Scientist: A phenylalanine on a strand, beside a helix bearing more aromatic rings, marks this site on dephospho-CoA kinase from Sphingopyxis. The binder is a 78-residue minibinder.

Target sequence: MSQARVIVISGEVAAGKTTAAKLLRSQGFQYARISQAIRTRWDGSFGEKPPRSWYQDMGMQLHREIGQWALCQETLDLIPDPSVDFVIDGARWHEDISFFRTQFGSDMLHIHLVASADVRKMRFDAREKDVSFEEADADEVELEVKELNLNADMVFDNSTNDLSKLEEFINFVMKKV

Starting binder: MEKEKETENYRVYVFKEKKTGTIFIMIESKEKGKPTRFYPFSTKENLQSLFPKYKFDPNITEKEIIDFIFENFELLEN

In silico complex, binder last:
């Protein structure tokens, strides 16, 4: 069977996960984010887009009610053709990692991004207005994320404010996988 | 430029991307289940961010930086 490369990205608030996933998409990777599965519960009340607080609250509710393996399966189902390379953005729980590791074994690469709190706050404040960085970073759904760096396959320090360094890291990953 | 050092618990690689001048520090743990860690930098300010408790000579050379990293990379594991 084909050797689809499966990349799962985790990282703290504003560590650069979305940018890393975007770079992989530009290389032809299919994309899904766990929050897309969460969004299927949004009924459109009061606007087109759920606020960040809704994602955090609903994410925690689903974690408690159905568990991460069910949510990760819904996320995987968003990938049109899982025999072709894809990236899963937004892993936050050990169970997210264990789901994809169980499904894909050695074809799965777990990348975790870290960055200093000062850099993450600067990035967050530039793009998010409906909650403070401190509130978002302290939310219950983000507390386990820090632990994911301990057993990732690769950890990249994205503390510089220089996109080219993340681009170089992604290019390195693409040569290795 | 590629250089490497092996210790009891780690293999450490330092390589320089030719087009950008970025230096990558890649730290492979010999312990199973532990990540390979990547630290890019291209300026003294990046080095200072990686080692905030240390004060670097403003005239530090690239060789001295690489030597410092090989002697001190375990501080990044905490």
């Amino acid at each position: 069977m084909s050797q689809a490369r499966v990349i799962v990205i985790s990282g703290e608030v504003a560590a650069g996960k979305t940018t890393a996933a975007k770079l992989l998409r530009s290389q032809g990777f299919q994309y899904a984010r766990i929050s897309q599965a969460i969004r299927t519960r949004w009924d459109g009340s009061f606007g087109e887009k759920p606020p960040r607080s809704w994602y955090q609250d609903m994410g925690m509710q689903l974690h408690r009610e159905i568990g991460q393996w069910a949510l990760c399966q819904e996320t995987l189902d968003l990938i049109p053709d899982p025999s072709v390379d894809f990236v899963i953005d937004g892993a936050r729980w050990h169970e997210d990692i264990s789901f994809f590791r169980t499904q894909f074994g050695s074809d799965m690469l777990h990348i975790h991004l870290v960055a200093s709190a000062d850099v993450r706050k600067m990035r967050f404040d530039a793009r998010e207005k409906d909650v403070s960085f401190e509130e978002a970073d302290a939310d219950e759904v983000e507390l386990e994320v820090k632990e994911l760096n301990l057993n990732a396959d690769m950890v990249f320090d994205n503390s510089t404010n220089d996109l080219s360094k993340l681009e170089e890291f992604i290019n390195f990953v693409m040569k290795k996988v | 430029m590629e250089k490497e050092k092996e210790t009891e618990n780690y293999r450490v690689y330092v390589f320089k991307e030719k087009k950008t001048g970025t230096i990558f520090i890649m730290i492979e743990s010999k312990e199973k289940g532990k990540p390979t860690r990547f630290y890019p930098f291209s300026t003294k300010e990046n080095l200072q961010s990686l080692f905030p408790k240390y004060k670097f000579d403003p005239n530090i050379t690239e060789k001295e930086i690489i030597d410092f990293i090989f002697e001190n990379f375990e501080l990044l594991e905490n």

How do they meet?

Colleague: Every structure and binding effect here is predicted rather than measured. The binder's fourth strand pairs with the target backbone at D153, V155 and D157, around that phenylalanine, F156. Its second and third strands face the target helix carrying K165, E168, F169 and F172.

Scientist: What does F38Y do in the binder's fourth strand?

Colleague: The modelled interface deteriorates sharply. F38 rests against target M154, F156, F169 and F172, while its backbone hydrogen-bonds with V155 and D157. With tyrosine, the binder cannot be placed reliably. The added hydroxyl may be awkward in this greasy patch, at least with these binder neighbours.

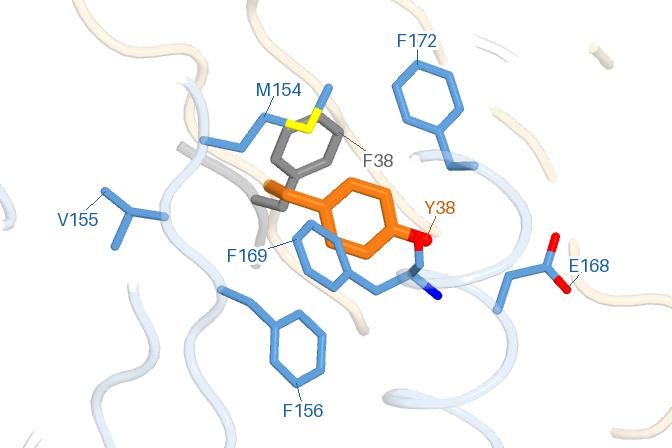
F38Y beside target M154, F156, F169 and F172, with the old side chain gray, the new one orange and target residues blue. Each close-up shows one of several predicted models, with close polar atoms joined by dashes; the description keeps to bonds found in a majority of the models.

Scientist: And E17V, in the second strand?

Colleague: That variant is more likely to bind, by the model, and becomes the running best. E17 lay against target E168; valine only grazes it, and binder F24 gains contact with target F169. Removing a negative charge beside another plausibly helps.

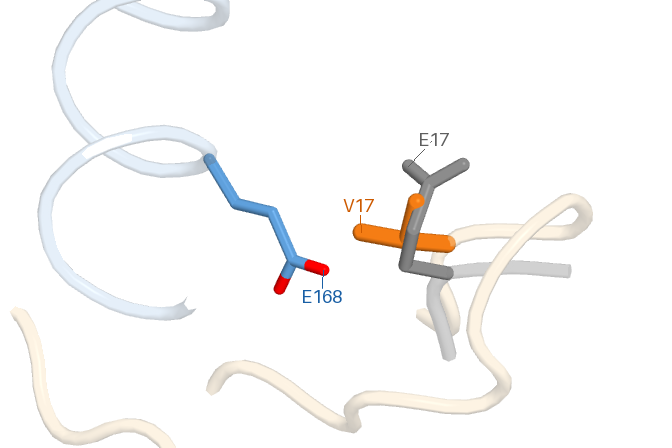
E17V next to target E168.

Scientist: With V17 kept, what about K34V in the loop before the fourth strand?

Colleague: Binding becomes much less likely, by the model. K34 brushed target L150 and A152, whereas valine makes no lasting contact, and binder G33 loses its backbone hydrogen bond to target N151. A beta-branched residue may reshape the loop.

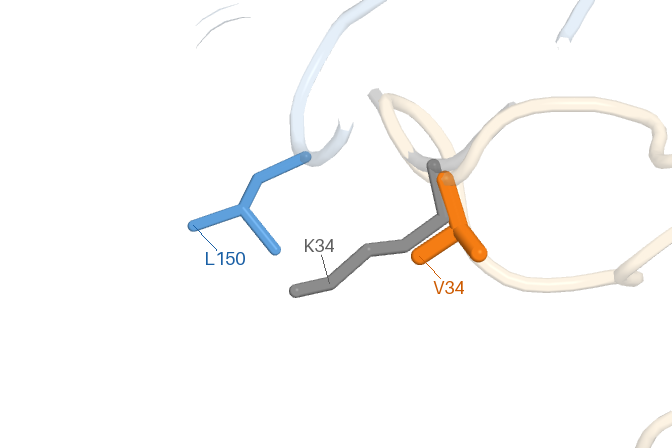
K34V near target L150.

Scientist: How does F24G fare in the third strand?

Colleague: It makes the modelled interface deteriorate severely. The ring lay against target E168 and F169, and with glycine no dependable arrangement emerges. Losing the side chain probably leaves a gap, and may also loosen the strand.

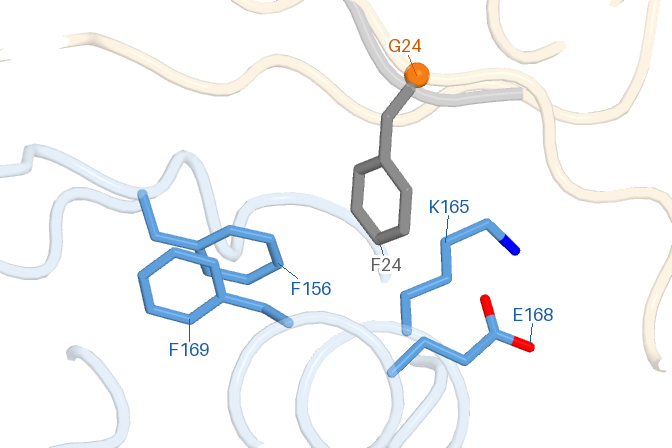
F24G laid onto the earlier design's pose, with target F156, K165, E168 and F169.

Scientist: What about R37L, in the fourth strand?

Colleague: By the model, this variant is far less likely to bind. R37 hydrogen-bonds to target N149 and leans on V155; with leucine, the binder's placement is uncertain. Leucine offers nonpolar surface but cannot supply that hydrogen bond, which may explain the loss.

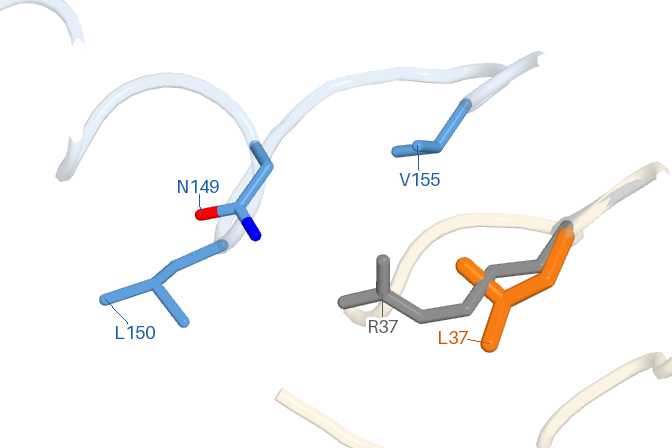
R37L with target N149, L150 and V155.

Scientist: And Y39P, further along?

Colleague: The modelled interface deteriorates. Y39 rested on target D157, which proline hardly reaches. Binder P40 gains contact with target S159, and binder F41 a backbone hydrogen bond to target K165, but binder F15 and T20 let go of target F172 and E168, respectively. Proline lacks a backbone NH and may distort the sheet.

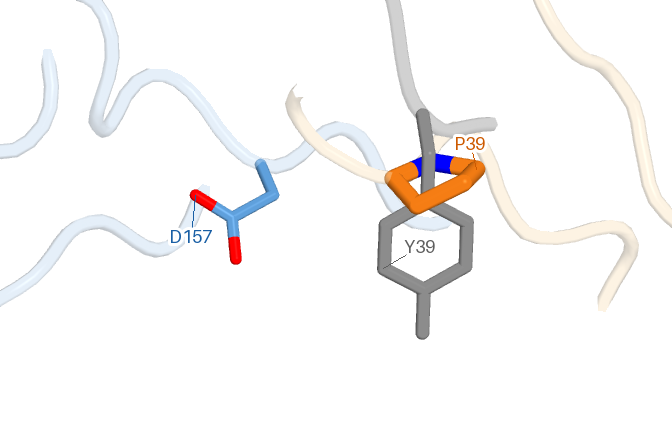
Y39P beside target D157.

Scientist: Back in the third strand, what does F24W do?

Colleague: The modelled interface improves, so W24 joins V17 in the running best. Tryptophan keeps the contacts with target E168 and F169, extends to F156, K165 and F172, and hydrogen-bonds to E168. Its broad ring and NH seem to suit this mixed aromatic and charged surface. The gain comes although binder M26, P35 and S42 lose their links to target F172, L150 and K165, respectively.

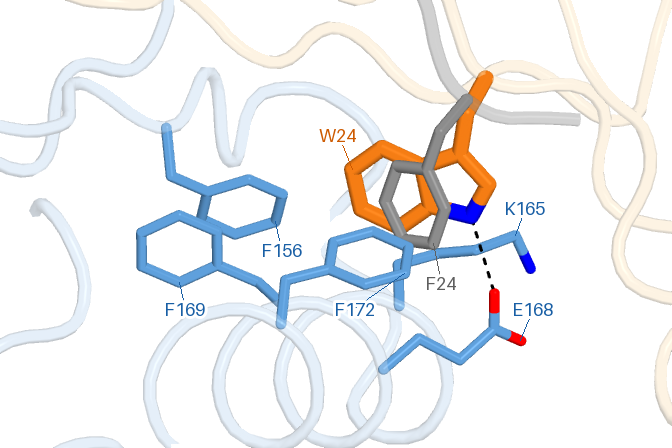
F24W among target F156, K165, E168, F169 and F172.

Scientist: What happens with T36N, early in the fourth strand?

Colleague: The design is much less likely to bind, by the model. T36 pairs backbone to backbone with target D153 and V155, and the variant has no trustworthy placement. Threonine favors strand geometry more than asparagine does, so it may support the pairing indirectly.

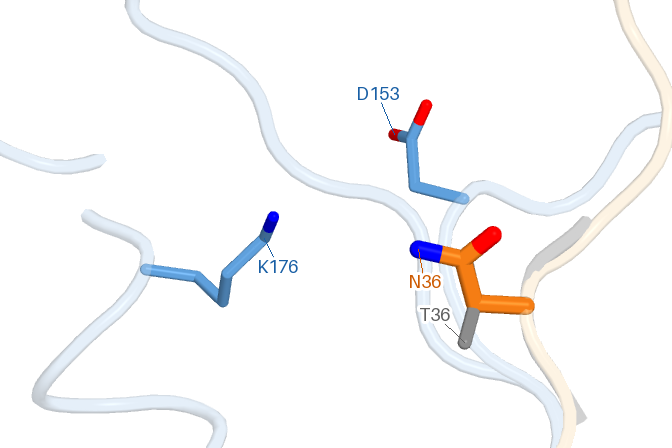
T36N with target D153 and K176.

Scientist: And F38V?

Colleague: A large deterioration of the modelled interface follows. Where F38 nestled against target M154 and the phenylalanines, valine leaves the complex poorly defined. It suits a strand, but is probably too short to fill that space.

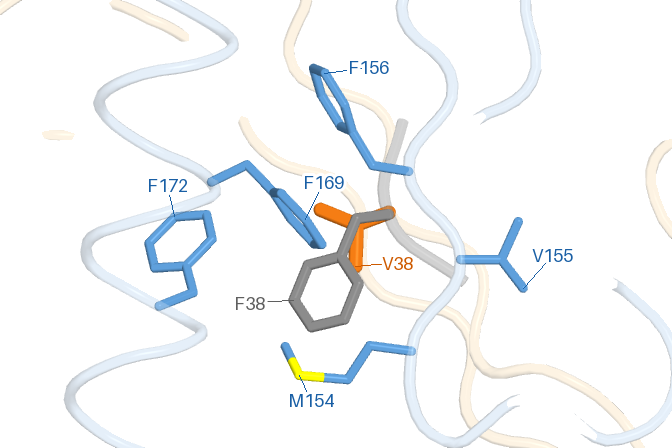
F38V laid onto the earlier design's pose, with target M154, F156, F169 and F172.

Scientist: What does F15Q do in the second strand?

Colleague: It leaves the binder far less likely to bind, by the model. F15 touches target F172, while glutamine holds no consistent contact. A flexible polar side chain is presumably a poor replacement for ring-against-ring packing.

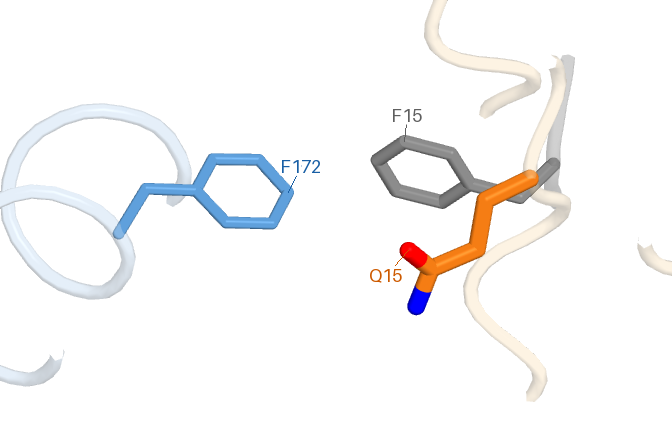
F15Q near target F172.

Scientist: How about W24Y?

Colleague: The modelled interface deteriorates greatly. Tyrosine still touches target E168 and F172 and hydrogen-bonds to E168. It adds a hydrogen bond to the target's K165 backbone, and binder P40 reaches target D157. But tryptophan's packing against F156, K165 and F169 is gone. Together with glycine and phenylalanine here, this suggests that covering the aromatic patch matters more than extra hydrogen bonding.

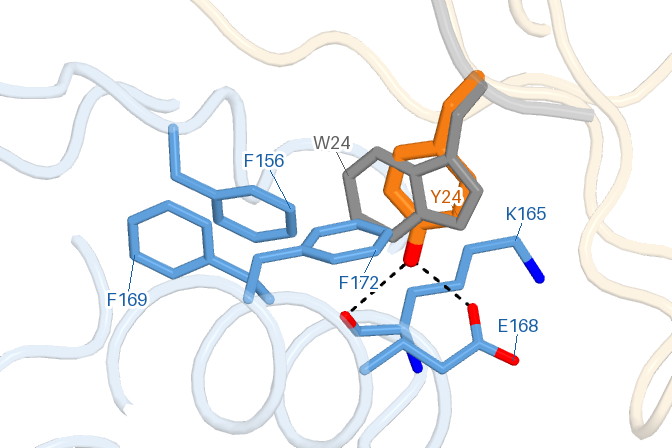
W24Y with target F156, K165, E168, F169 and F172.

Scientist: What about P40L, late in the fourth strand?

Colleague: This variant is much less likely to bind, by the model. P40 sits against target F156 and K165, and leucine yields no convincing complex. The longer side chain may not fit there.

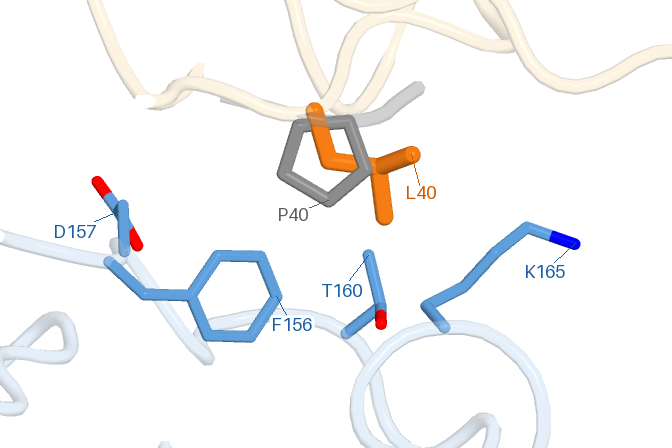
P40L beside target F156, D157, T160 and K165.

Scientist: And a charged substitution there, P40E?

Colleague: Again the modelled interface deteriorates steeply, and the binder's position is unresolved. Glutamate could in principle pair with target K165, but it would also bring charge near F156 and the acidic D157.

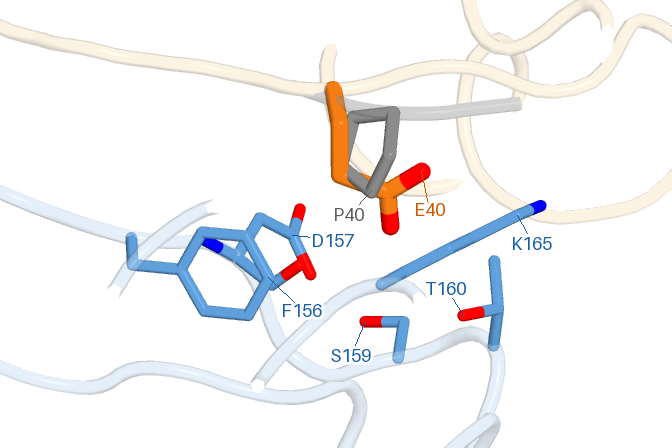
P40E with target F156, D157, S159, T160 and K165.

Scientist: What does P40I give?

Colleague: A design far less likely to bind, by the model. Isoleucine touches target F156 and trades K165 for F169, but binder F15, V17 and W24 lose contact with target F172, E168 and F156, respectively. All three replacements suggest that proline's compact, rigid ring lets the rest of the sheet settle.

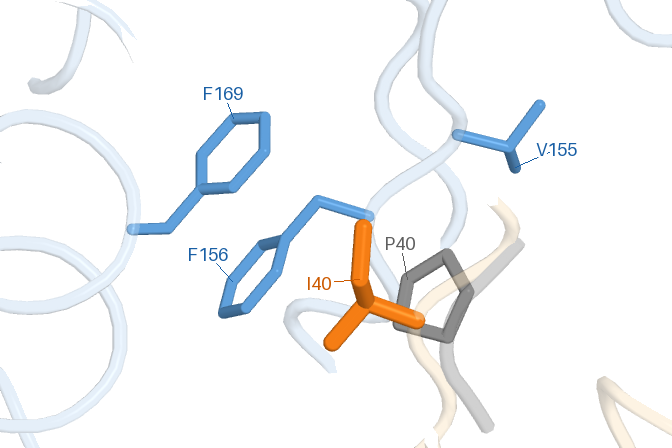
P40I with the old binder laid onto the new pose, showing target V155, F156 and F169.

Scientist: And K44L, in the binder's first helix?

Colleague: The modelled interface improves greatly, and L44 enters the running best. Neither lysine nor leucine keeps a contact with the target. Binder P35 regains target L150 and binder S42 its hydrogen bond to target K165, while binder T22 loses its hydrogen bond to target E168. The effect seems indirect, and these contacts do not explain its size.

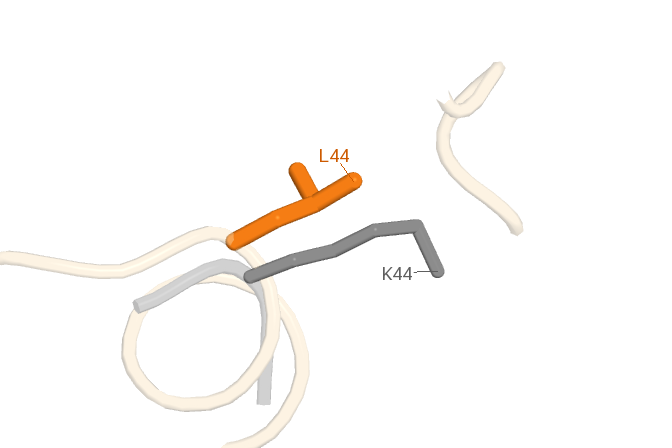
K44L, with no target residue close enough to be drawn.

Scientist: What does F38Y do on this background?

Colleague: The modelled interface is essentially unchanged, and the running best keeps F38. Tyrosine preserves the packing against target M154, F156, F169 and F172, and the backbone pairing with V155 and D157. The same substitution was very costly in the starting design, so the intervening changes apparently make it tolerable, though none can be singled out.

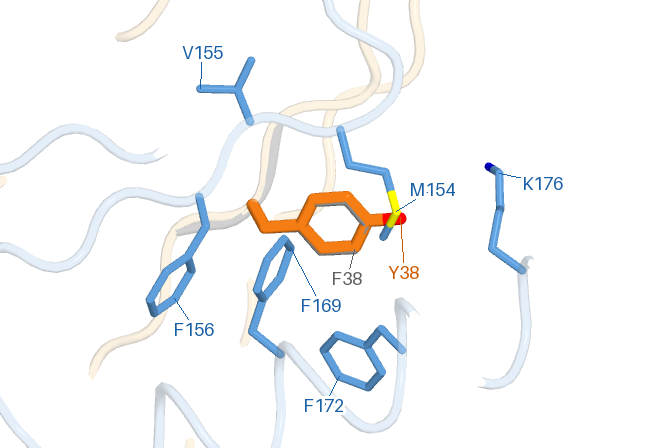
F38Y among target M154, V155, F156, F169, F172 and K176.

Scientist: Which design comes out best overall?

Colleague: The one carrying E17V/F24W/K44L. By the model, it is far more likely to bind than the start, and its interface is predicted with confidence.

Its sequence: MEKEKETENYRVYVFKVKKTGTIWIMIESKEKGKPTRFYPFSTLENLQSLFPKYKFDPNITEKEIIDFIFENFELLEN

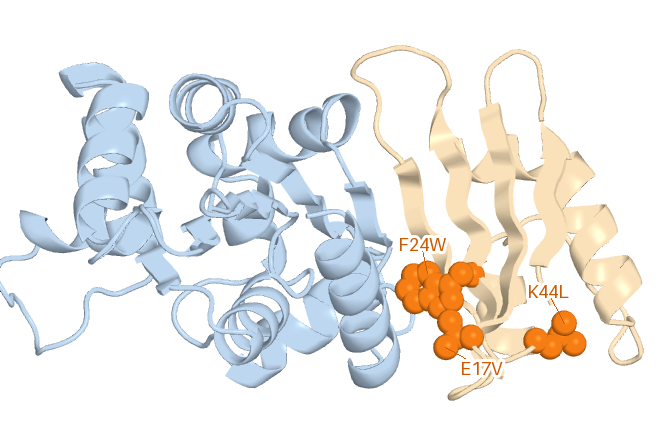
The whole final complex, with the target pale blue, the binder pale orange and side chains that differ from the start as orange spheres.

Scientist: So what does this target want from a binder?

Colleague: The predictions favor a strand paired with target D153, V155 and D157. On the binder, that means strand-friendly T36, R37 reaching target N149, an aromatic ring at 38 and compact P40. They also favor broad coverage of target F156, F169 and F172 by binder F38, W24 and F15. Near target E168, they prefer valine to glutamate at binder position 17, and away from the contact surface, leucine to lysine at 44.

They argue against shrinking those aromatic side chains, replacing P40, putting proline at 39 or placing valine in the loop at 34. Tyrosine at 38 depends on its background and brings no predicted gain.